# A nanobody against a DUF302 protein from Conexivisphaera calida

One helical asparagine stands out on this DUF302 domain-containing protein from Conexivisphaera calida, because the starting nanobody gathers much of its CDR2 around it in a web of hydrogen bonds. The structures and binding changes described here all come from computation, and none has been checked by measurement.

Target: MLRTWGSYVEYRKLGRKSFQEVCEEVMPVAEKNGLGVVGGLDMSGTLRSKGFAFPDMRIFLLCNAAYANIFLSAAPEMVSILPCHLSITARDGGVEIAASLLSYLTRDMKLENDVKAVVEAADAKLKAVVDQLAS

Starting nanobody: QVQLVESGGGLVQAGGSLRLSCGASGTTSEVEAMGWYRQASGKQRELVASITLGGSIEYADSVKGRFTISRDNAKNTVYLQMNSLKPEDTAVYYCKAMFITDNTVNSYWGQGTQVTVSS

Co-folded model of the target and the binder:
Amino acid sequence: MLRTWGSYVEYRKLGRKSFQEVCEEVMPVAEKNGLGVVGGLDMSGTLRSKGFAFPDMRIFLLCNAAYANIFLSAAPEMVSILPCHLSITARDGGVEIAASLLSYLTRDMKLENDVKAVVEAADAKLKAVVDQLAS
Amino acid sequence: QVQLVESGGGLVQAGGSLRLSCGASGTTSEVEAMGWYRQASGKQRELVASITLGGSIEYADSVKGRFTISRDNAKNTVYLQMNSLKPEDTAVYYCKAMFITDNTVNSYWGQGTQVTVSS
């Protein structure tokens, strides 16, 4: 079975808004979709401070506490993949917006269906955030 | 205010069939996961079958190939087709429904329906 990178690992879209505009929108858009912004990293800023050249690139960490409680109670090892990762990368003519999908990241875990339902709900929220930021 | 109503239980001879249904009322939201559990006298409640809104299905090993779970999302209703019934399937069957909101993950249980399989 062939897998294309990105069709299962992450959900991504290209948007026409500026990098700064999209980054400023992340918190209100995430909150509208039931996700909190609990952290982030200015990846390109960090690398540029060490002398490397990169396009503008920023990571946001998104979380829903009720979902995280279910995940970590059922499978404590999920602490290694939480909170959910959203990236914003400058591209010619706009930005690339991407989120890692929990359904992929947990595919080899033996999760009960009640937990998988919460994984599905979290993925739906992440996709909605990506879609809204790209629009 | 969410209520689960089971139906379709009863008495049946070994080798027979029954179809259980469970409807969720008191909500207009889709139910994220629905399933059936059973409890035989003197035993722990155990999973029989469950199905998520996204289509993920789980069966207990003891019922695979004999039972089929399905759902009608528009009606928030789950069905369990039970074929080739055995006396060991005798139990109270409970419907379970899981609701997921932005702030909560809650499960609700029906009152149960008796299934009795005579030899």
């Amino acid at each position: 079975m062939l897998r294309t990178w990105g069709s299962y690992v992450e959900y991504r879209k290209l948007g026409r808004k500026s990098f700064q505009e999209v980054c400023e929108e992340v918190m209100p858009v995430a909150e509208k979709n039931g996700l909190g912004v609990v952290g982030g990293l200015d990846m390109s800023g960090t690398l540029r401070s060490k002398g490397f050249a990169f396009p503008d690139m920023r990571i946001f960490l998104l979380c829903n506490a009720a979902y995280a409680n279910i995940f970590l109670s059922a499978a404590p090892e999920m602490v290694s993949i939480l909170p959910c990762h959203l990236s914003i990368t400058a591209r010619d003519g706009g930005v690339e917006i991407a989120a890692s999908l929990l359904s992929y990241l947990t595919r080899d875990m033996k999760l009960e269906n009640d937990v998988k339902a919460v994984v599905e709900a979290a993925d739906a929220k992440l996709k909605a955030v990506v879609d809204q930021l790209a629009s | 205010q969410v209520q689960l109503v089971e139906s379709g239980g009863g008495l049946v001879q070994a080798g027979g069939s029954l179809r259980l249904s469970c409807g969720a009322s008191g909500t207009t939201s889709e139910v994220e996961a629905m399933g059936w559990y059973r409890q035989a006298s003197g035993k722990q409640r155990e999973l029989v079958a469950s199905i998520t809104l996204g289509g993920s299905i789980e069966y207990a090993d003891s019922v695979k190939g004999r039972f089929t779970i399905s759902r009608d999302n528009a009606k928030n209703t789950v069905y369990l087709q039970m074929n080739s019934l055995k006396p060991e399937d005798t139990a109270v069957y409970y419907c379970k429904a899981m609701f997921i909101t932005d702030n909560t993950v809650n499960s609700y249980w029906g009152q149960g329906t008796q299934v009795t399989v005579s030899s």

Numbering runs sequentially along each chain, with no antibody scheme. The asparagine is target N113, held by nanobody S50, S56 and E58. Nearby, nanobody K96 forms a salt bridge with target D114, while the CDR3 loop covers a hydrophobic patch around target Y67 and reaches target K125. Every substitution is made in the nanobody, and each mutant is compared with the template, the best design up to that point.

## 1. V31I, G54L and D102N

V31 in CDR1 has no steady contact, and the backbone of G54 hydrogen-bonds to target E120. D102 in CDR3 lies against target G34, makes a backbone hydrogen bond to target N64 and forms a salt bridge with target K125.

Predicted affinity is essentially unchanged, and the template stays. I31 remains free, L54 adds packing on target E120, and N102 trades the salt bridge for a hydrogen bond. These changes may each be neutral, or they may cancel.

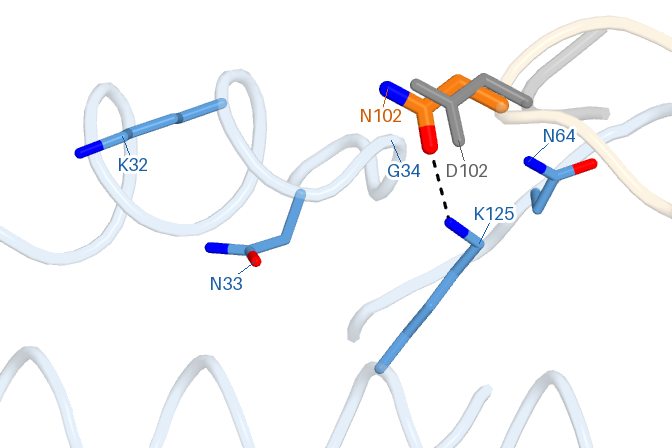
D102N near target G34, N64 and K125, with the old side chain in gray, the new one in orange and target residues in blue. Throughout, dashed lines are the polar contacts of just the one model drawn; the text counts only contacts that most of the models share.

## 2. G54R

Here the CDR2 glycine bonded to target E120 becomes arginine. The mutant is expected to bind about as well as the template and is not kept.

R54 rests against target E120 without forming a salt bridge, and the backbone bond disappears. Nanobody S56 gains a bond to E120 but loses one to target N113, and nanobody T52 stops packing on N113. The loop seems merely to exchange contacts.

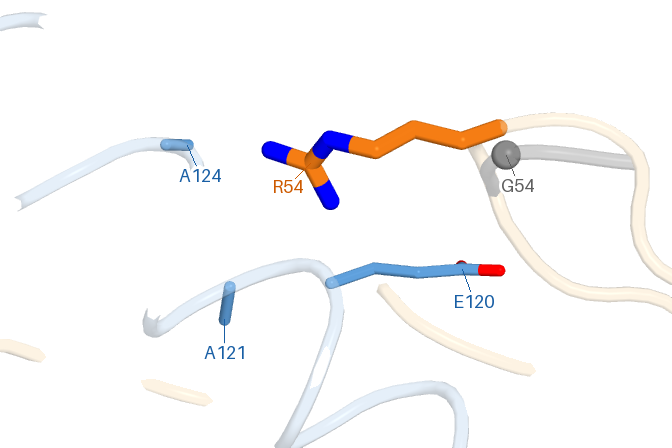
G54R beside target E120, A121 and A124.

## 3. A33G, I57L and E58V

A33 grazes target D114 and A117, and I57 grazes target N113. E58 packs against N113 and hydrogen-bonds to its backbone.

Predicted affinity falls sharply, and no reliable binding orientation emerges. Valine cannot supply the glutamate's hydrogen bond, which makes E58V a suspect, though the three substitutions cannot be separated.

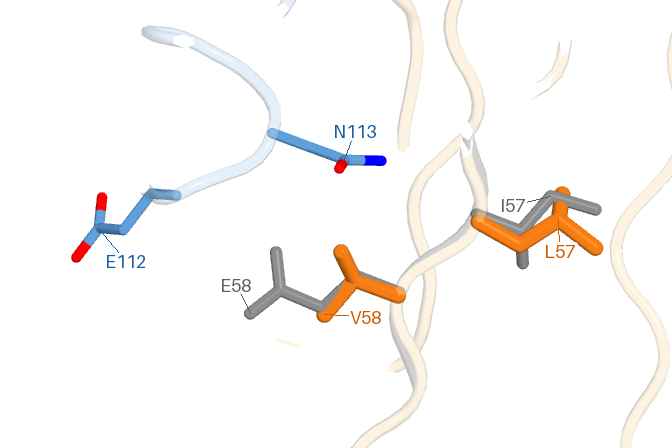
E58V and I57L near target E112 and N113, with the mutant laid onto the template's pose.

## 4. S50R, E58Y and T101G

S50 and E58 both hydrogen-bond to target N113, while the backbone of T101 bonds to target Y67. This combination is predicted to destabilize the complex severely.

The nanobody can no longer be placed with confidence. Arginine and tyrosine may crowd the asparagine, and glycine could also loosen CDR3.

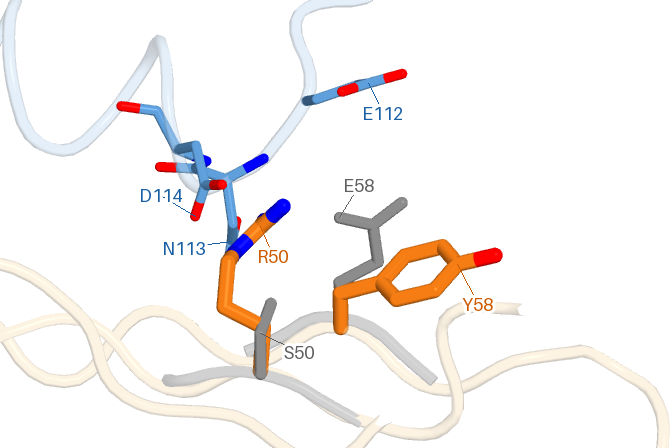
S50R and E58Y against target E112, N113 and D114, superimposed on the template's pose.

## 5. E58Q, M98P and V105I

E58 holds target N113, M98 lies against target D114, and V105 packs on target Y67 and I70. The mutant is expected to be a much weaker binder, and its position on the target is uncertain.

Proline removes a backbone NH and restricts the chain, so it could distort the base of CDR3. Losing the charge at position 58 may matter too.

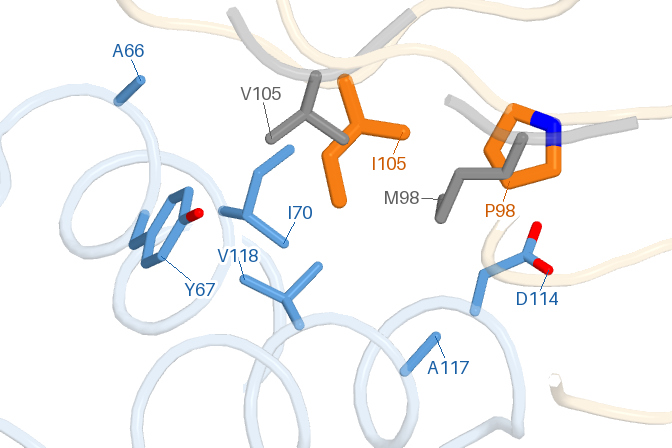
V105I and M98P near target Y67, I70, D114 and V118, overlaid on the template's pose.

## 6. A33H

The small A33 makes only glancing contact with target D114 and A117. With histidine there, predicted affinity falls, so the starting design remains the template.

H33 presses against target N113 and D114. More contact does not help here, probably because the ring intrudes on polar groups that already have partners.

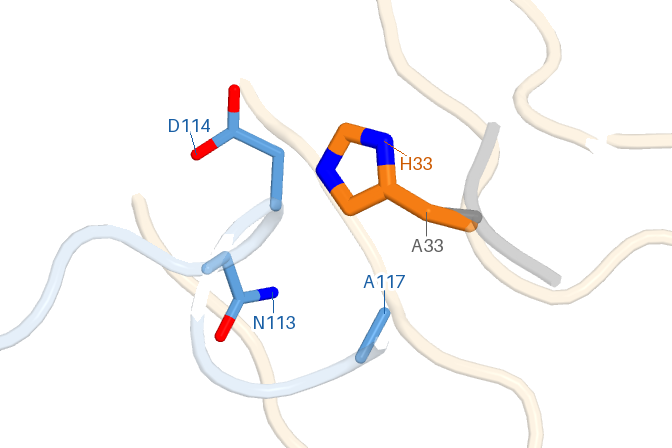
A33H facing target N113, D114 and A117.

## 7. I57L, F99L and I100V

I57 brushes target N113, F99 has no steady partner, and I100 packs among target Y67, A117, V118 and A121. Together these substitutions are predicted to stabilize the complex, and all three enter the template.

L57 and L99 remain peripheral, while V100 packs only on target Y67 and A121. Nanobody S50 gains packing on target N113, and nanobody E32 now lies near the like charge of target E120. A slimmer CDR3 may let the nanobody settle better, but the contacts do not single out a cause.

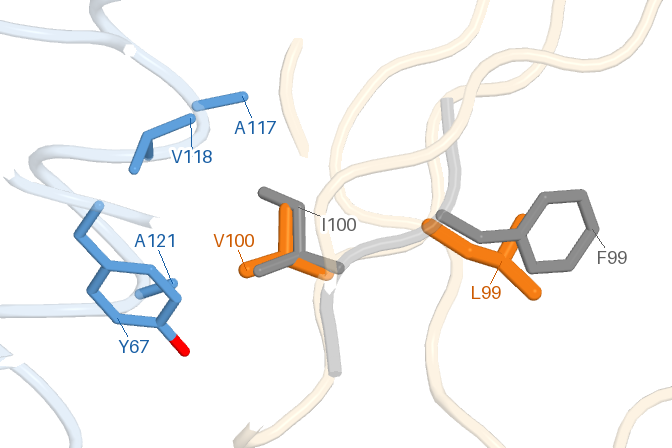
I100V and F99L by target Y67, A117, V118 and A121.

## 8. D102N and T104S

D102 still forms its salt bridge with target K125, and T104 just reaches target A66. The mutant is expected to be a stronger binder and becomes the template.

N102 keeps the contacts with target G34 and N64 and hydrogen-bonds to K125, while S104 stays at the margin. An amide costs less to desolvate than a carboxylate, which might help. However, D102N brought no net gain alongside other substitutions in mutant 1, so it cannot take the credit alone.

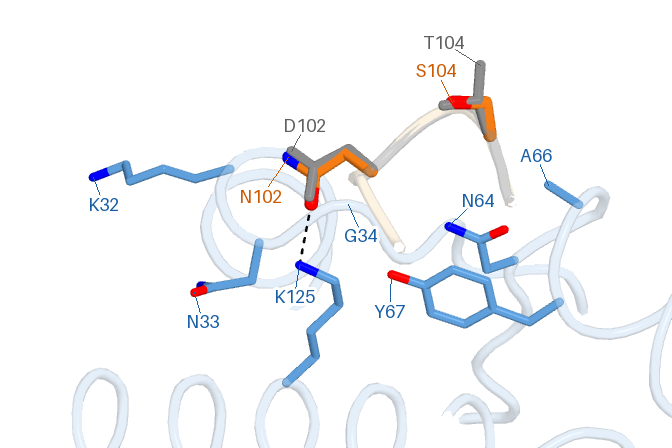
D102N and T104S near target G34, N64, A66 and K125.

## 9. I51L

I51 hardly meets target N113, but it lies between nanobody S50 and T52, which both engage that residue. Predicted affinity drops steeply, and no dependable pose is found.

Direct contacts do not explain this. Position 51 usually points into a nanobody's core, so moving the side-chain branch may disturb the support beneath CDR2.

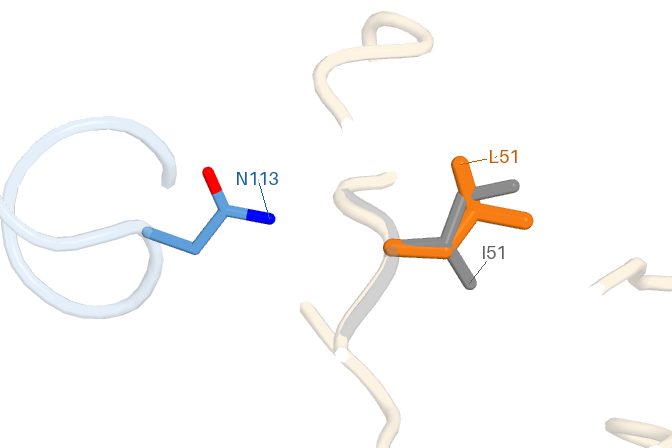
I51L near target N113, with the mutant placed on the template's pose.

## 10. S107T

S107, late in CDR3, has no steady contact with the target. Threonine leaves predicted affinity about where it was and is not adopted. It too stays clear of the target, so the extra methyl group presumably has nothing to engage.

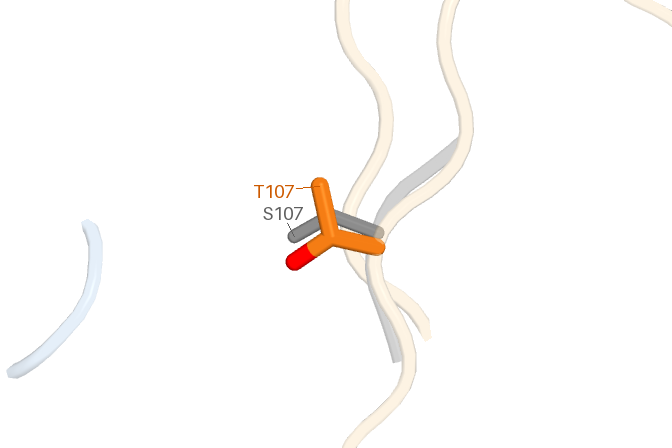
S107T, with no target residue close enough to be drawn.

## 11. A33K and E58T

A33 sits at the edge of target D114 and A117, and E58 bonds to the backbone of target N113. The pair is predicted to destabilize the complex greatly, leaving no trustworthy orientation.

Lysine might seem suited to the nearby aspartate, but nanobody K96 already pairs with it, and histidine fared poorly at position 33. Threonine is also probably too short to replace the glutamate.

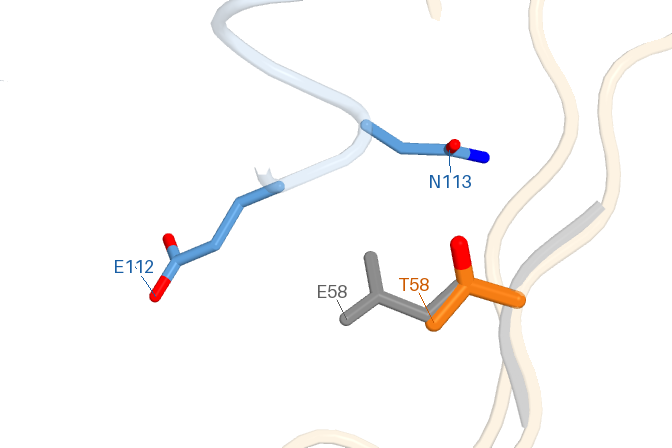
E58T near target E112 and N113, laid onto the template's pose.

## 12. E32N

Since mutant 7, the CDR1 residue E32 has sat close to target E120, another negative charge. With asparagine in its place, predicted affinity rises, and the substitution is carried forward.

Nanobody N32 lightly touches target A117 and A121, and nanobody V100 gains packing on target V118. Relief of charge repulsion is the likely reason, perhaps allowing CDR3 to sit closer to the helix.

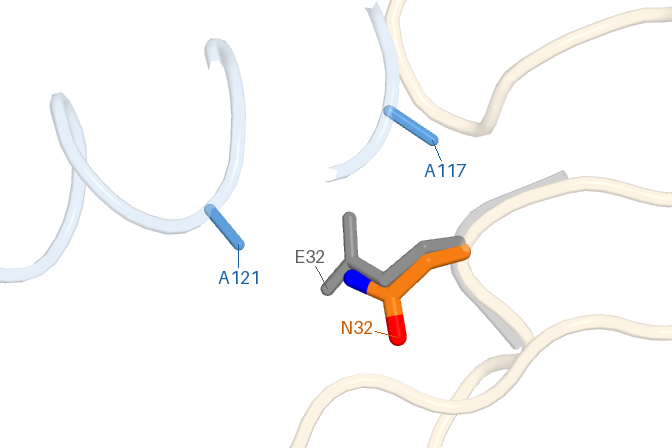
E32N beside target A117 and A121.

## 13. S104I

S104 skims target A66 at the rim of the site. The isoleucine mutant is expected to be a weaker binder and is set aside.

I104 finds no steady partner, and neighboring nanobody V105 loses its packing on target V118. The larger hydrophobic side chain may shift the loop while burying little of itself.

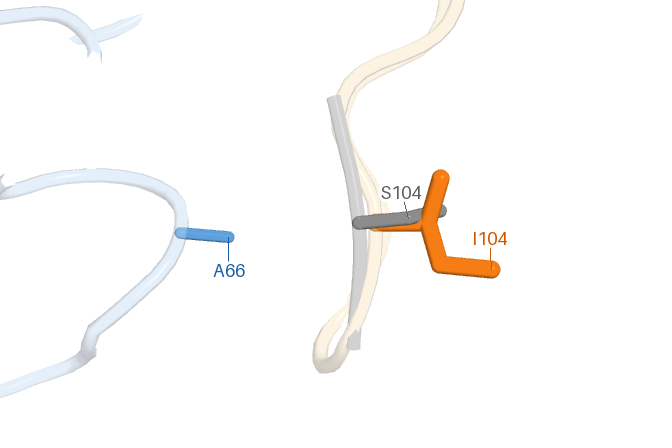
S104I near target A66.

## 14. L57F and N103W

L57 is in marginal contact with target N113, as is N103 with target A66. Making both aromatic is predicted to destabilize the complex, so neither is retained.

Both rings remain at the fringe of the same target residues. They apparently add bulk without useful packing, though the contacts do not show which is responsible.

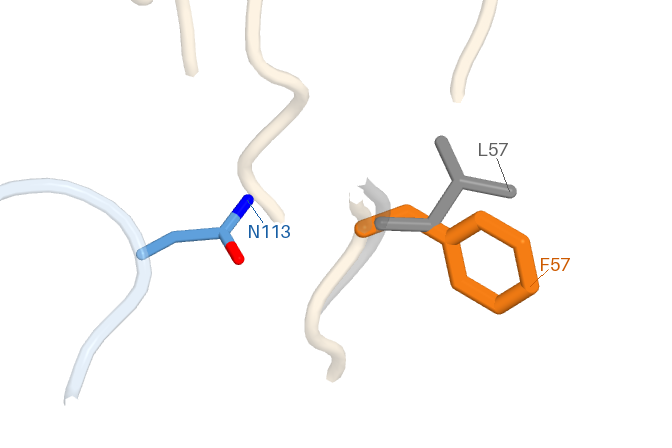
L57F near target N113.

## 15. L57I

This substitution restores the starting residue at a position that only brushes target N113. Predicted affinity holds steady, and the template keeps leucine.

I57 makes the same faint contact. This suggests that the gain in mutant 7 came from F99L, I100V or both.

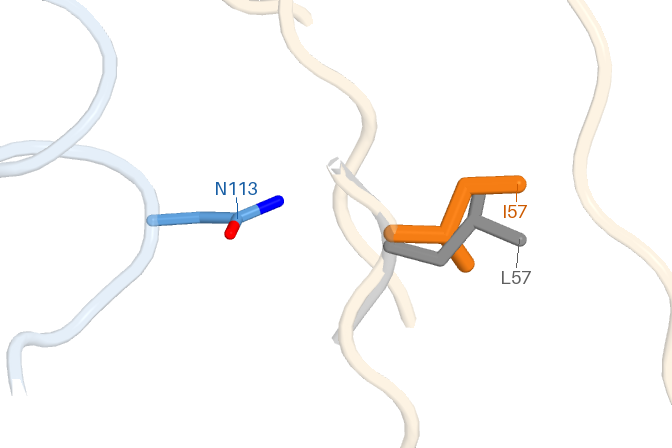
L57I beside target N113.

## 16. S50G and N102E

S50 bonds to target N113 through both backbone and side chain. N102 touches target G34 and hydrogen-bonds to target N64 and K125. The mutant is expected to be a far weaker binder.

G50 keeps only the backbone bond. E102 retains target G34 and N64 but loses K125, despite their opposite charges. Aspartate did pair with that lysine, so glutamate's extra length may be at fault. Either lost bond could contribute to the drop.

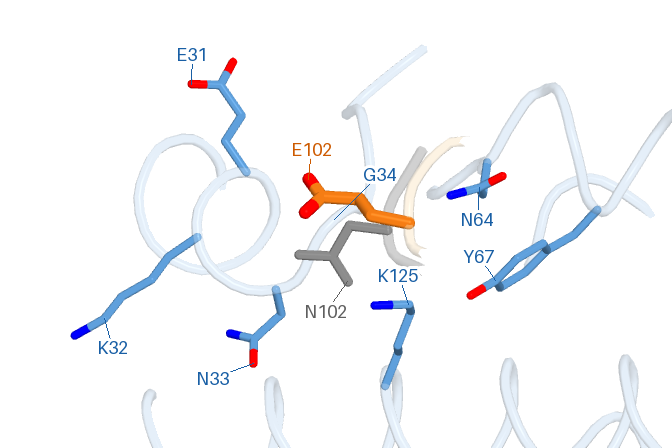
N102E among target E31, G34, N64 and K125.

## 17. V105I

V105 packs on target Y67, I70 and V118. Isoleucine makes no appreciable difference to predicted affinity, and valine stays.

I105 meets the same residues, so the patch seems to accept either size. That points toward E58Q or M98P as the trouble in mutant 5.

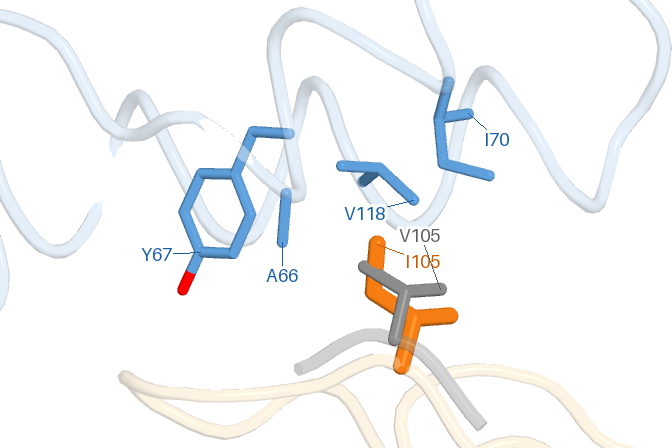
V105I against target Y67, I70 and V118.

## 18. L57W

L57 again starts from a glancing contact with target N113. With tryptophan, predicted affinity falls and the template is unchanged.

W57 touches the asparagine just as lightly, so contacts offer no explanation. Together with mutant 14, the result suggests that an aromatic ring suits this part of CDR2 less well than leucine or isoleucine.

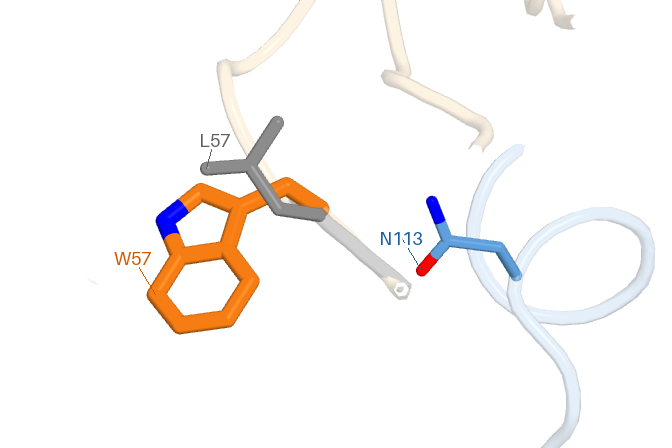
L57W near target N113.

## What this target wants from a binder

The best design is mutant 12, which carries E32N, I57L, F99L, I100V, D102N and T104S. It is predicted to bind much more strongly than the starting nanobody, with a confidently modelled interface.

Final nanobody: QVQLVESGGGLVQAGGSLRLSCGASGTTSEVNAMGWYRQASGKQRELVASITLGGSLEYADSVKGRFTISRDNAKNTVYLQMNSLKPEDTAVYYCKAMLVTNNSVNSYWGQGTQVTVSS

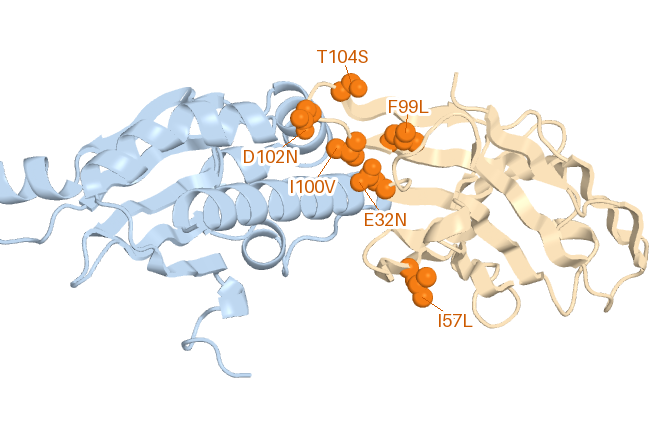
The final complex, with the target in pale blue, the nanobody in pale orange and the side chains that differ from the start as orange spheres.

The predictions favor an intact polar network in CDR2, with nanobody S50, S56 and E58 bonding to target N113, and nanobody T52 and G54 bonding to target E120. Every mutant that replaced S50 or E58 fared much worse, although always with other substitutions present. I51 is best left alone, even though it hardly touches the target.

In CDR3, the favored design keeps K96 and M98 against target D114 and the backbone of T101 bonded to target Y67. Modest aliphatic side chains cover the patch formed by target Y67, I70, V118 and A121: valine at nanobody position 100, supported by a neighboring leucine at 99, and valine or isoleucine at 105. A short polar residue at position 102, asparagine in the best design, reaches target K125.

Around the rim, the predictions favor a neutral residue at nanobody position 32, alanine at 33 and a small polar residue at 104. They argue against placing a negative charge at position 32 near target E120, and against bulky side chains at positions 33, 57 and 104.